# A minibinder against an NADH-dependent FMN reductase

The binder covers a mostly helical patch on the NADH-dependent FMN reductase of Shouchella, where aromatic and leucine side chains lie beside charged ones. Every structure and outcome here is a computed view of that interface, not a laboratory measurement.

Target sequence: MGKTVFIYGGNSKQSRLIGLWQKASSVFAEYGEKVETIFVHELPGNDLLAANPKSEAVQQAKQKVEQASTIVVFTPIYKASFSGILKTFLDLLPQKACSEKIVLPIAIGGTFGHLLAIDYALKPVLAALGATTILSGVFVLDQDVKQEESGTYVLMEQANERLEQQVRIAQKTAQSAFITN

Starting binder: NEELIREARRLGRQIERVVRRYSELFDDDRNMKAEAVRSIVDEAEEFNEDQLRYYIAILRDVLRRFREHVRRMLQ

The binder has 75 residues, so every higher residue number below belongs to the target. Its second helix lies across Phe112, Gly113, Leu115 and Leu116, while its third meets Tyr120. Each mutant is made from, and compared with, the reference, meaning the best design so far.

## The contact faces of helices 2 and 3

Is the A36L/E43Q mutant predicted to improve on the starting design?

Result: No, it is a large step backward. Binder Ala36 rests on Leu116 and Glu43 grazes Thr111, but the mutant cannot be placed reliably on the target. Leucine may be too bulky for position 36, although the two substitutions are not separated.

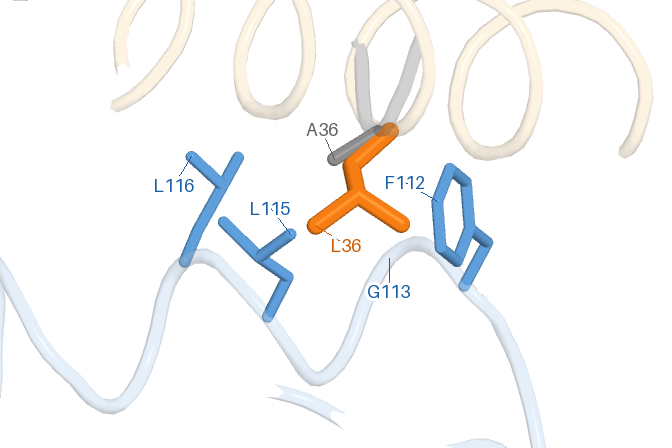
A36L laid onto the earlier pose near Phe112 and Leu116, with the old side chain gray, the new one orange and target residues blue. Only one of the repeated predictions is pictured each time, with dashes for its possible hydrogen bonds; only those that persist from model to model count as bonds in the text.

Does M32R/F47M/V62I raise predicted binding?

Result: It does, and this mutant becomes the reference. Binder Arg32 keeps methionine's contact with Phe112, gives up Leu115 and hydrogen-bonds to the Phe139 backbone, despite lying against the positive Arg162. Ile62, larger than valine, reaches Leu116 as well as Tyr120. Loop position 47 makes no lasting contact in either form. Elsewhere, binder Asp28 pairs with Arg162, Ala36 gains Phe112 and Leu115, and Lys33 leaves Leu116. Backbone bonding and fuller packing may both contribute.

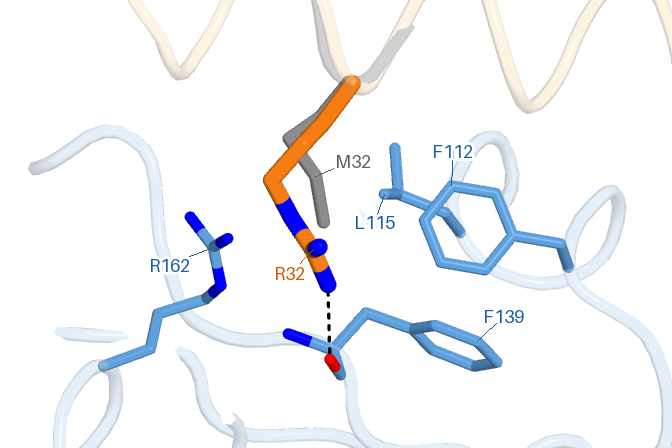
M32R beside target Phe112, Leu115, Phe139 and Arg162.

Is the E43K/I62E mutant expected to keep, gain or lose binding?

Result: It is likely to lose binding. Binder Lys43 settles against Thr111. Glu62 hydrogen-bonds to Tyr120, but loses isoleucine's contact with Leu116 and brings negative charge near Asp119, a plausible cost. Nearby, Lys33 regains Leu116 while Ala36 loses Leu115.

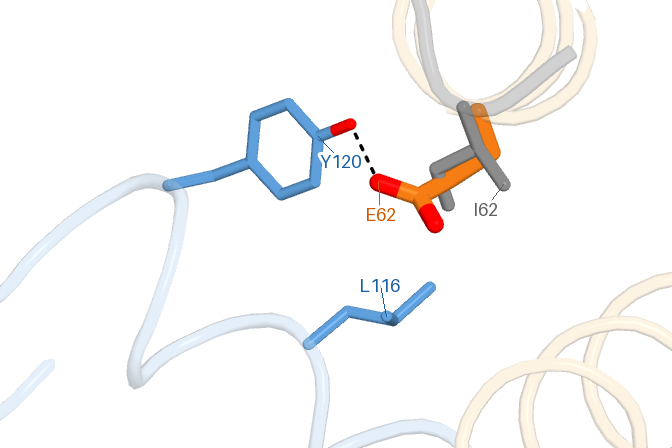
I62E beside target Leu116 and Tyr120.

Following R32M/E35D/D61P, how does the binder compare with the reference?

Result: It is predicted to bind far worse, and no dependable complex emerges. In the reference, Arg32 bonds to the Phe139 backbone, Glu35 lies against Phe112 and Asp61 hydrogen-bonds to Tyr120. Proline cannot supply that last bond and may distort helix 3, but its share of the loss is unknown.

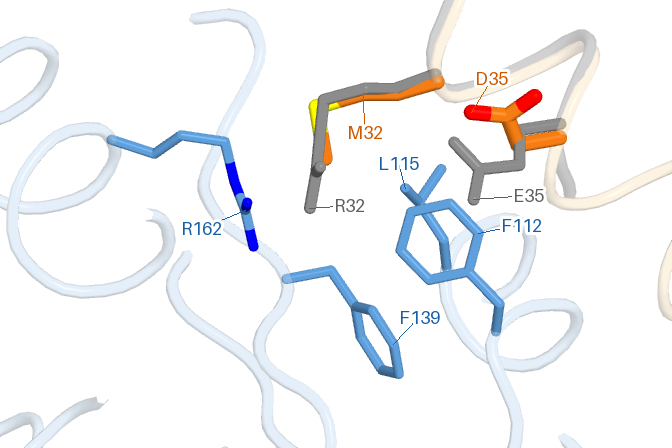
R32M and E35D with target Phe112, Leu115, Phe139 and Arg162.

Is predicted binding diminished, enhanced or unchanged in the R32E/I62Y mutant?

Result: It is greatly diminished. Binder Glu32 forms a salt bridge with Arg162, while the Phe139 backbone bond and Asp28's bridge disappear. Tyr62 retains Leu116 and Tyr120 and hydrogen-bonds to Asp119, and binder Arg65 engages Asp119 and Tyr120. These apparently favorable contacts leave so large a loss unexplained, a reminder that matching charges does not guarantee improvement.

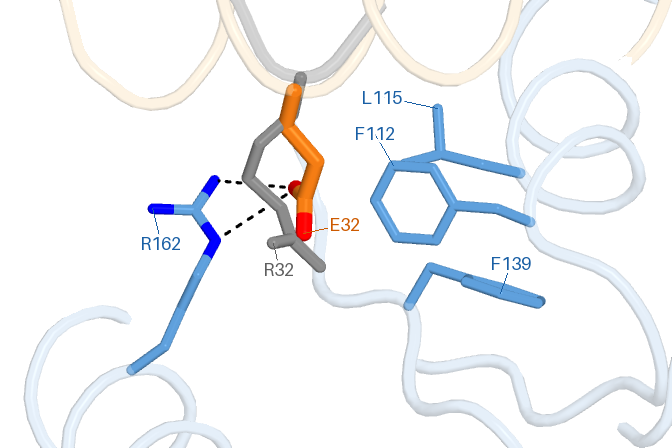
R32E beside target Phe112, Leu115, Phe139 and Arg162.

## Along helix 2

What happens to predicted binding when the binder carries K33R/A36G/I40M?

Result: It deteriorates sharply. Binder Arg33 keeps lysine's salt bridge with Asp119 and adds contacts with Leu115 and the Ser136 backbone. However, Gly36 only skims the surface where alanine nestles against Phe112, Leu115 and Leu116, and Met40 meets Gly113 more loosely than isoleucine does. Glycine may cost both packing and helix stability.

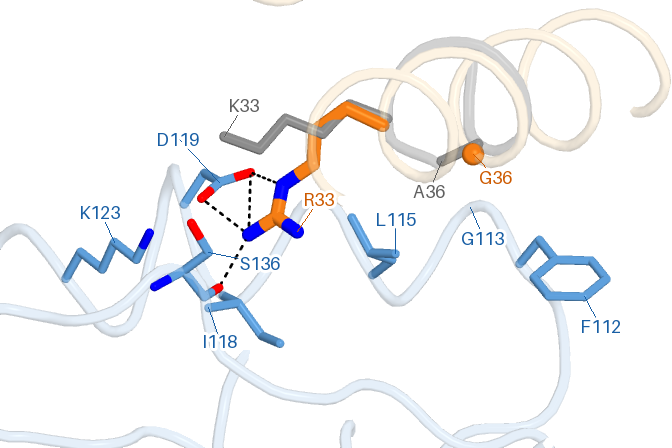
K33R and A36G with target Phe112, Leu115, Asp119 and Ser136.

Is the I40V/D50G mutant predicted to be an improvement on the reference?

Result: Yes, and both substitutions are carried forward. Binder Ile40 presses on Gly113, whereas the shorter valine just brushes Gly113 and Leu116. Position 50 has no persistent target contact before or after. A smaller residue at 40 might let the helix seat more easily, but the contacts offer no clear explanation.

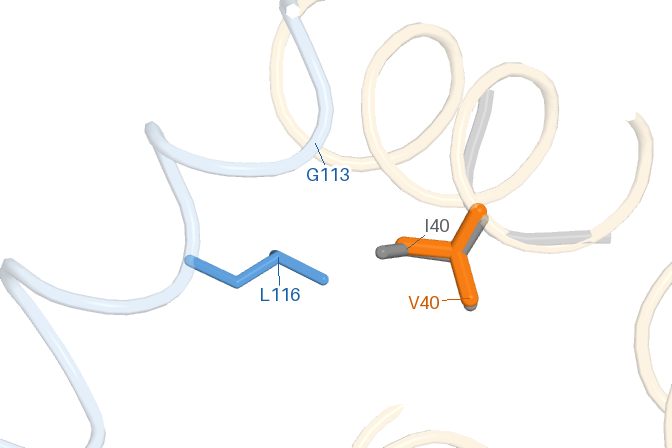
I40V beside target Gly113 and Leu116.

Does N31R/K33R raise modelled binding?

Result: It does, giving a new reference. Binder position 31 forms no stable contact either way. Arg33 preserves the Asp119 salt bridge, still near the positive Lys123, and adds packing against Leu115 and a hydrogen bond to the Ser136 backbone. Arginine's reach and broad hydrogen-bonding group probably help, which suggests that the earlier loss involving K33R comes from A36G, I40M or both.

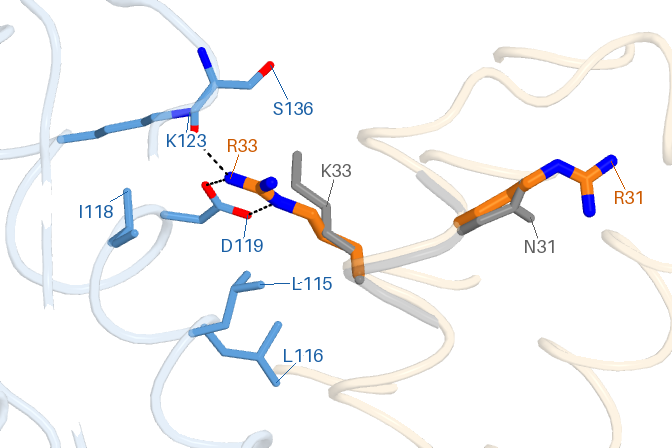
K33R and N31R with target Leu115, Asp119, Lys123 and Ser136.

## Around target Tyr120 and across to helix 2

Should we expect the Y55E/I58S mutant to keep, gain or lose binding?

Result: It is expected to lose a great deal. Binder Tyr55 lightly touches Ala80, and Ile58 leans on Tyr120. Neither polar replacement holds a contact, and the binder shifts on the target. Helix 3 seems to need hydrophobic surface here to stay in position.

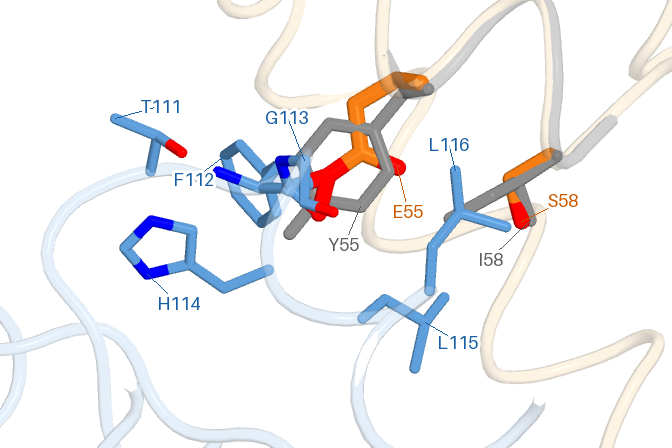
I58S and Y55E, with the old binder laid onto the new pose and target residues Thr111 through Leu116 drawn.

With D29L/E43T/D61I, how does binding compare with that of the reference?

Result: It is computed to be much weaker. Binder Asp29, Glu43 and Asp61 hydrogen-bond to Ser136, Thr111 and Tyr120, respectively. Leu29 and Ile61 keep the packing without the bonds, and Thr43 loses steady contact. These target residues all carry hydroxyl groups, which plausibly prefer carboxylate partners, though no single loss is isolated.

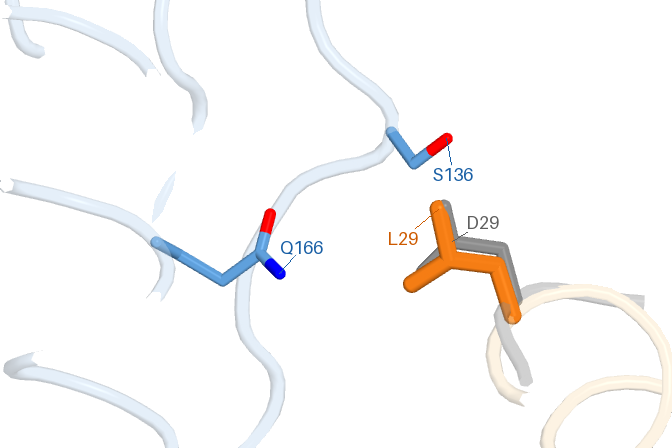
D29L beside target Ser136 and Gln166.

In the A36I/I58L/D61F mutant, is modelled binding enhanced, unchanged or diminished?

Result: It is severely diminished, with no trustworthy binding arrangement. The reference sets Ala36 against Phe112 and Leu116, and Ile58 and Asp61 against Tyr120. Crowding at 36 would agree with the A36L mutant, but the helix 3 substitutions could also be responsible.

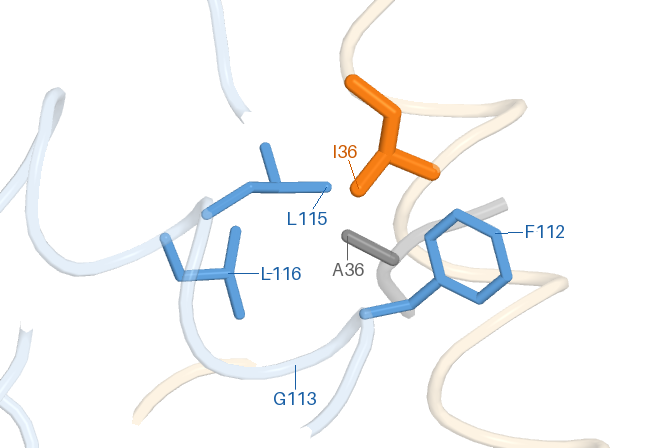
A36I among target Phe112, Gly113, Leu115 and Leu116.

## Around target Phe112

What happens to binding when the binder carries R32M/R33K/S39A?

Result: It is predicted to deteriorate. Binder Met32 lies against Phe112, Leu115 and Arg162 but cannot bond to the Phe139 backbone. Lys33 keeps Asp119 while losing Leu115 and Ser136. Ala39 still touches Phe112, but lacks serine's hydrogen bonds to Thr111 and the Gly113 backbone. Each substitution thus removes polar anchoring.

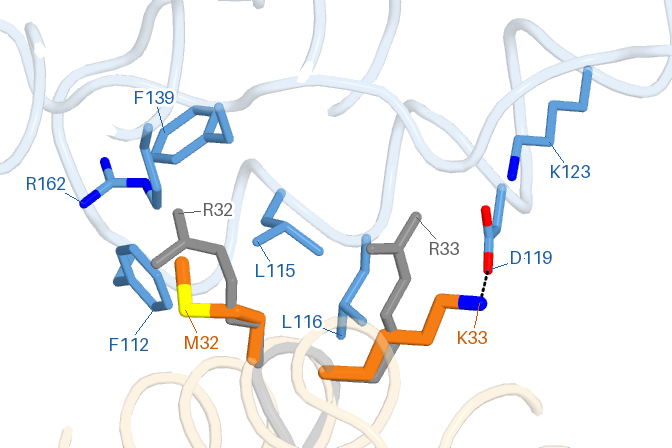
R33K and R32M with target Phe112, Asp119, Phe139 and Arg162.

Is R32M/R33K alone predicted to improve on the reference?

Result: No, it is a step backward. The binder again loses its bonds to the Phe139 and Ser136 backbones, this time with Ser39 intact. Replacing the arginines is therefore enough to cause a decline, and the cost of S39A, if any, remains unclear.

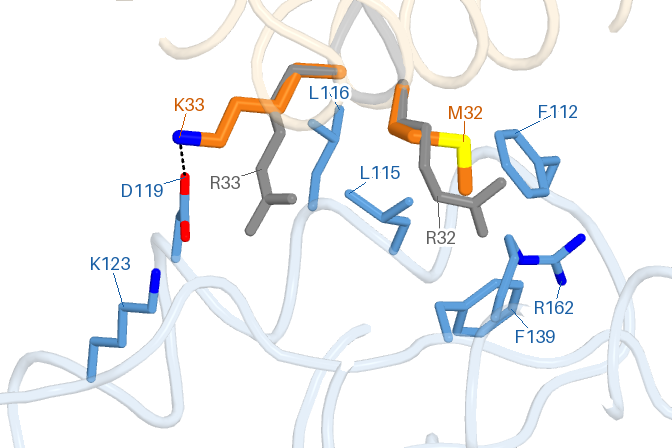
R33K and R32M beside target Leu115, Asp119, Lys123 and Phe139.

Does E35I/V40H/I62M raise computed binding?

Result: It doesn't; it lowers it greatly, and the binder finds no convincing placement. In the reference, Glu35 meets Phe112, Val40 skims Gly113 and Leu116, and Ile62 spans Leu116 and Tyr120. Histidine may be too large at 40, consistent with the methionine and valine mutants, but any of the three substitutions could contribute.

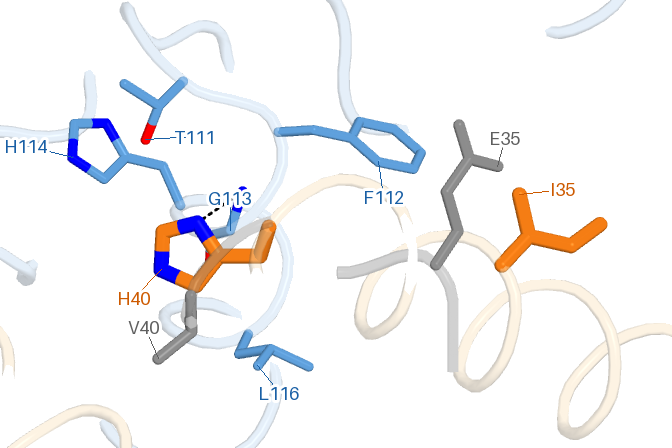
V40H and E35I with target Phe112, Gly113 and Leu116.

Is the S39L/D61F mutant expected to gain, keep or lose binding?

Result: A large loss is expected. Binder Leu39 and Phe61 still contact Phe112 and Tyr120, respectively, but cannot make the original residues' hydrogen bonds to Thr111, Gly113 and Tyr120. Glu43 also stops packing against Thr111. Added hydrophobic bulk apparently cannot replace these bonds, even beside aromatic rings.

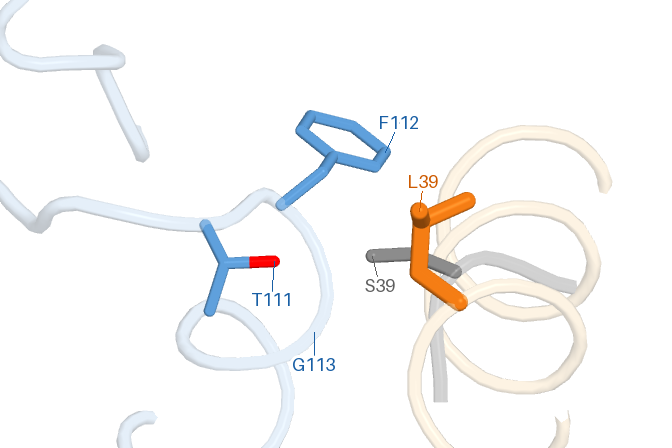
S39L beside target Thr111, Phe112 and Gly113.

## The whole interface

The best design is the reference established by N31R/K33R, which also carries M32R, I40V, F47M, D50G and V62I. It is predicted to bind far better than the start, with a confidently modelled interface.

Final binder: NEELIREARRLGRQIERVVRRYSELFDDDRRRRAEAVRSVVDEAEEMNEGQLRYYIAILRDILRRFREHVRRMLQ

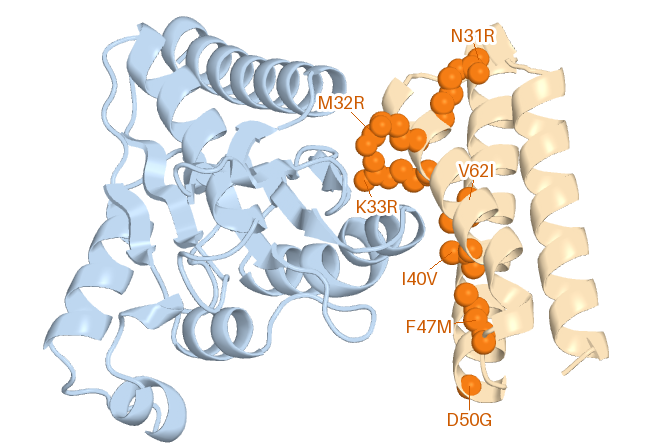
The final complex, with the target pale blue, the binder pale orange and side chains that differ from the start as orange spheres.

The predictions favor a closely fitted hydrophobic center surrounded by hydrogen bonds. On binder helix 2, that means alanine at 36 against Phe112 and Leu116, and a compact valine at 40. Arginines at 32 and 33 reach the target backbone at Phe139 and Ser136, with Arg33 also pairing with Asp119. On helix 3, isoleucines at 58 and 62 cover Tyr120, and Ile62 extends to Leu116.

Around this center, the favored designs keep binder Asp29, Ser39, Glu43 and Asp61 as hydrogen-bond partners, and Glu35 against Phe112. The substitutions at 31, 47 and 50 have no demonstrated role of their own.

Because every mutant combines substitutions, rules for single positions remain inferences. With that caution, the predictions disfavor bulk or glycine at 36, large residues at 40, glutamate at 32 or 62, proline or lost hydrophobic surface on helix 3, and hydrophobic replacements for the side chains that hydrogen-bond to the target.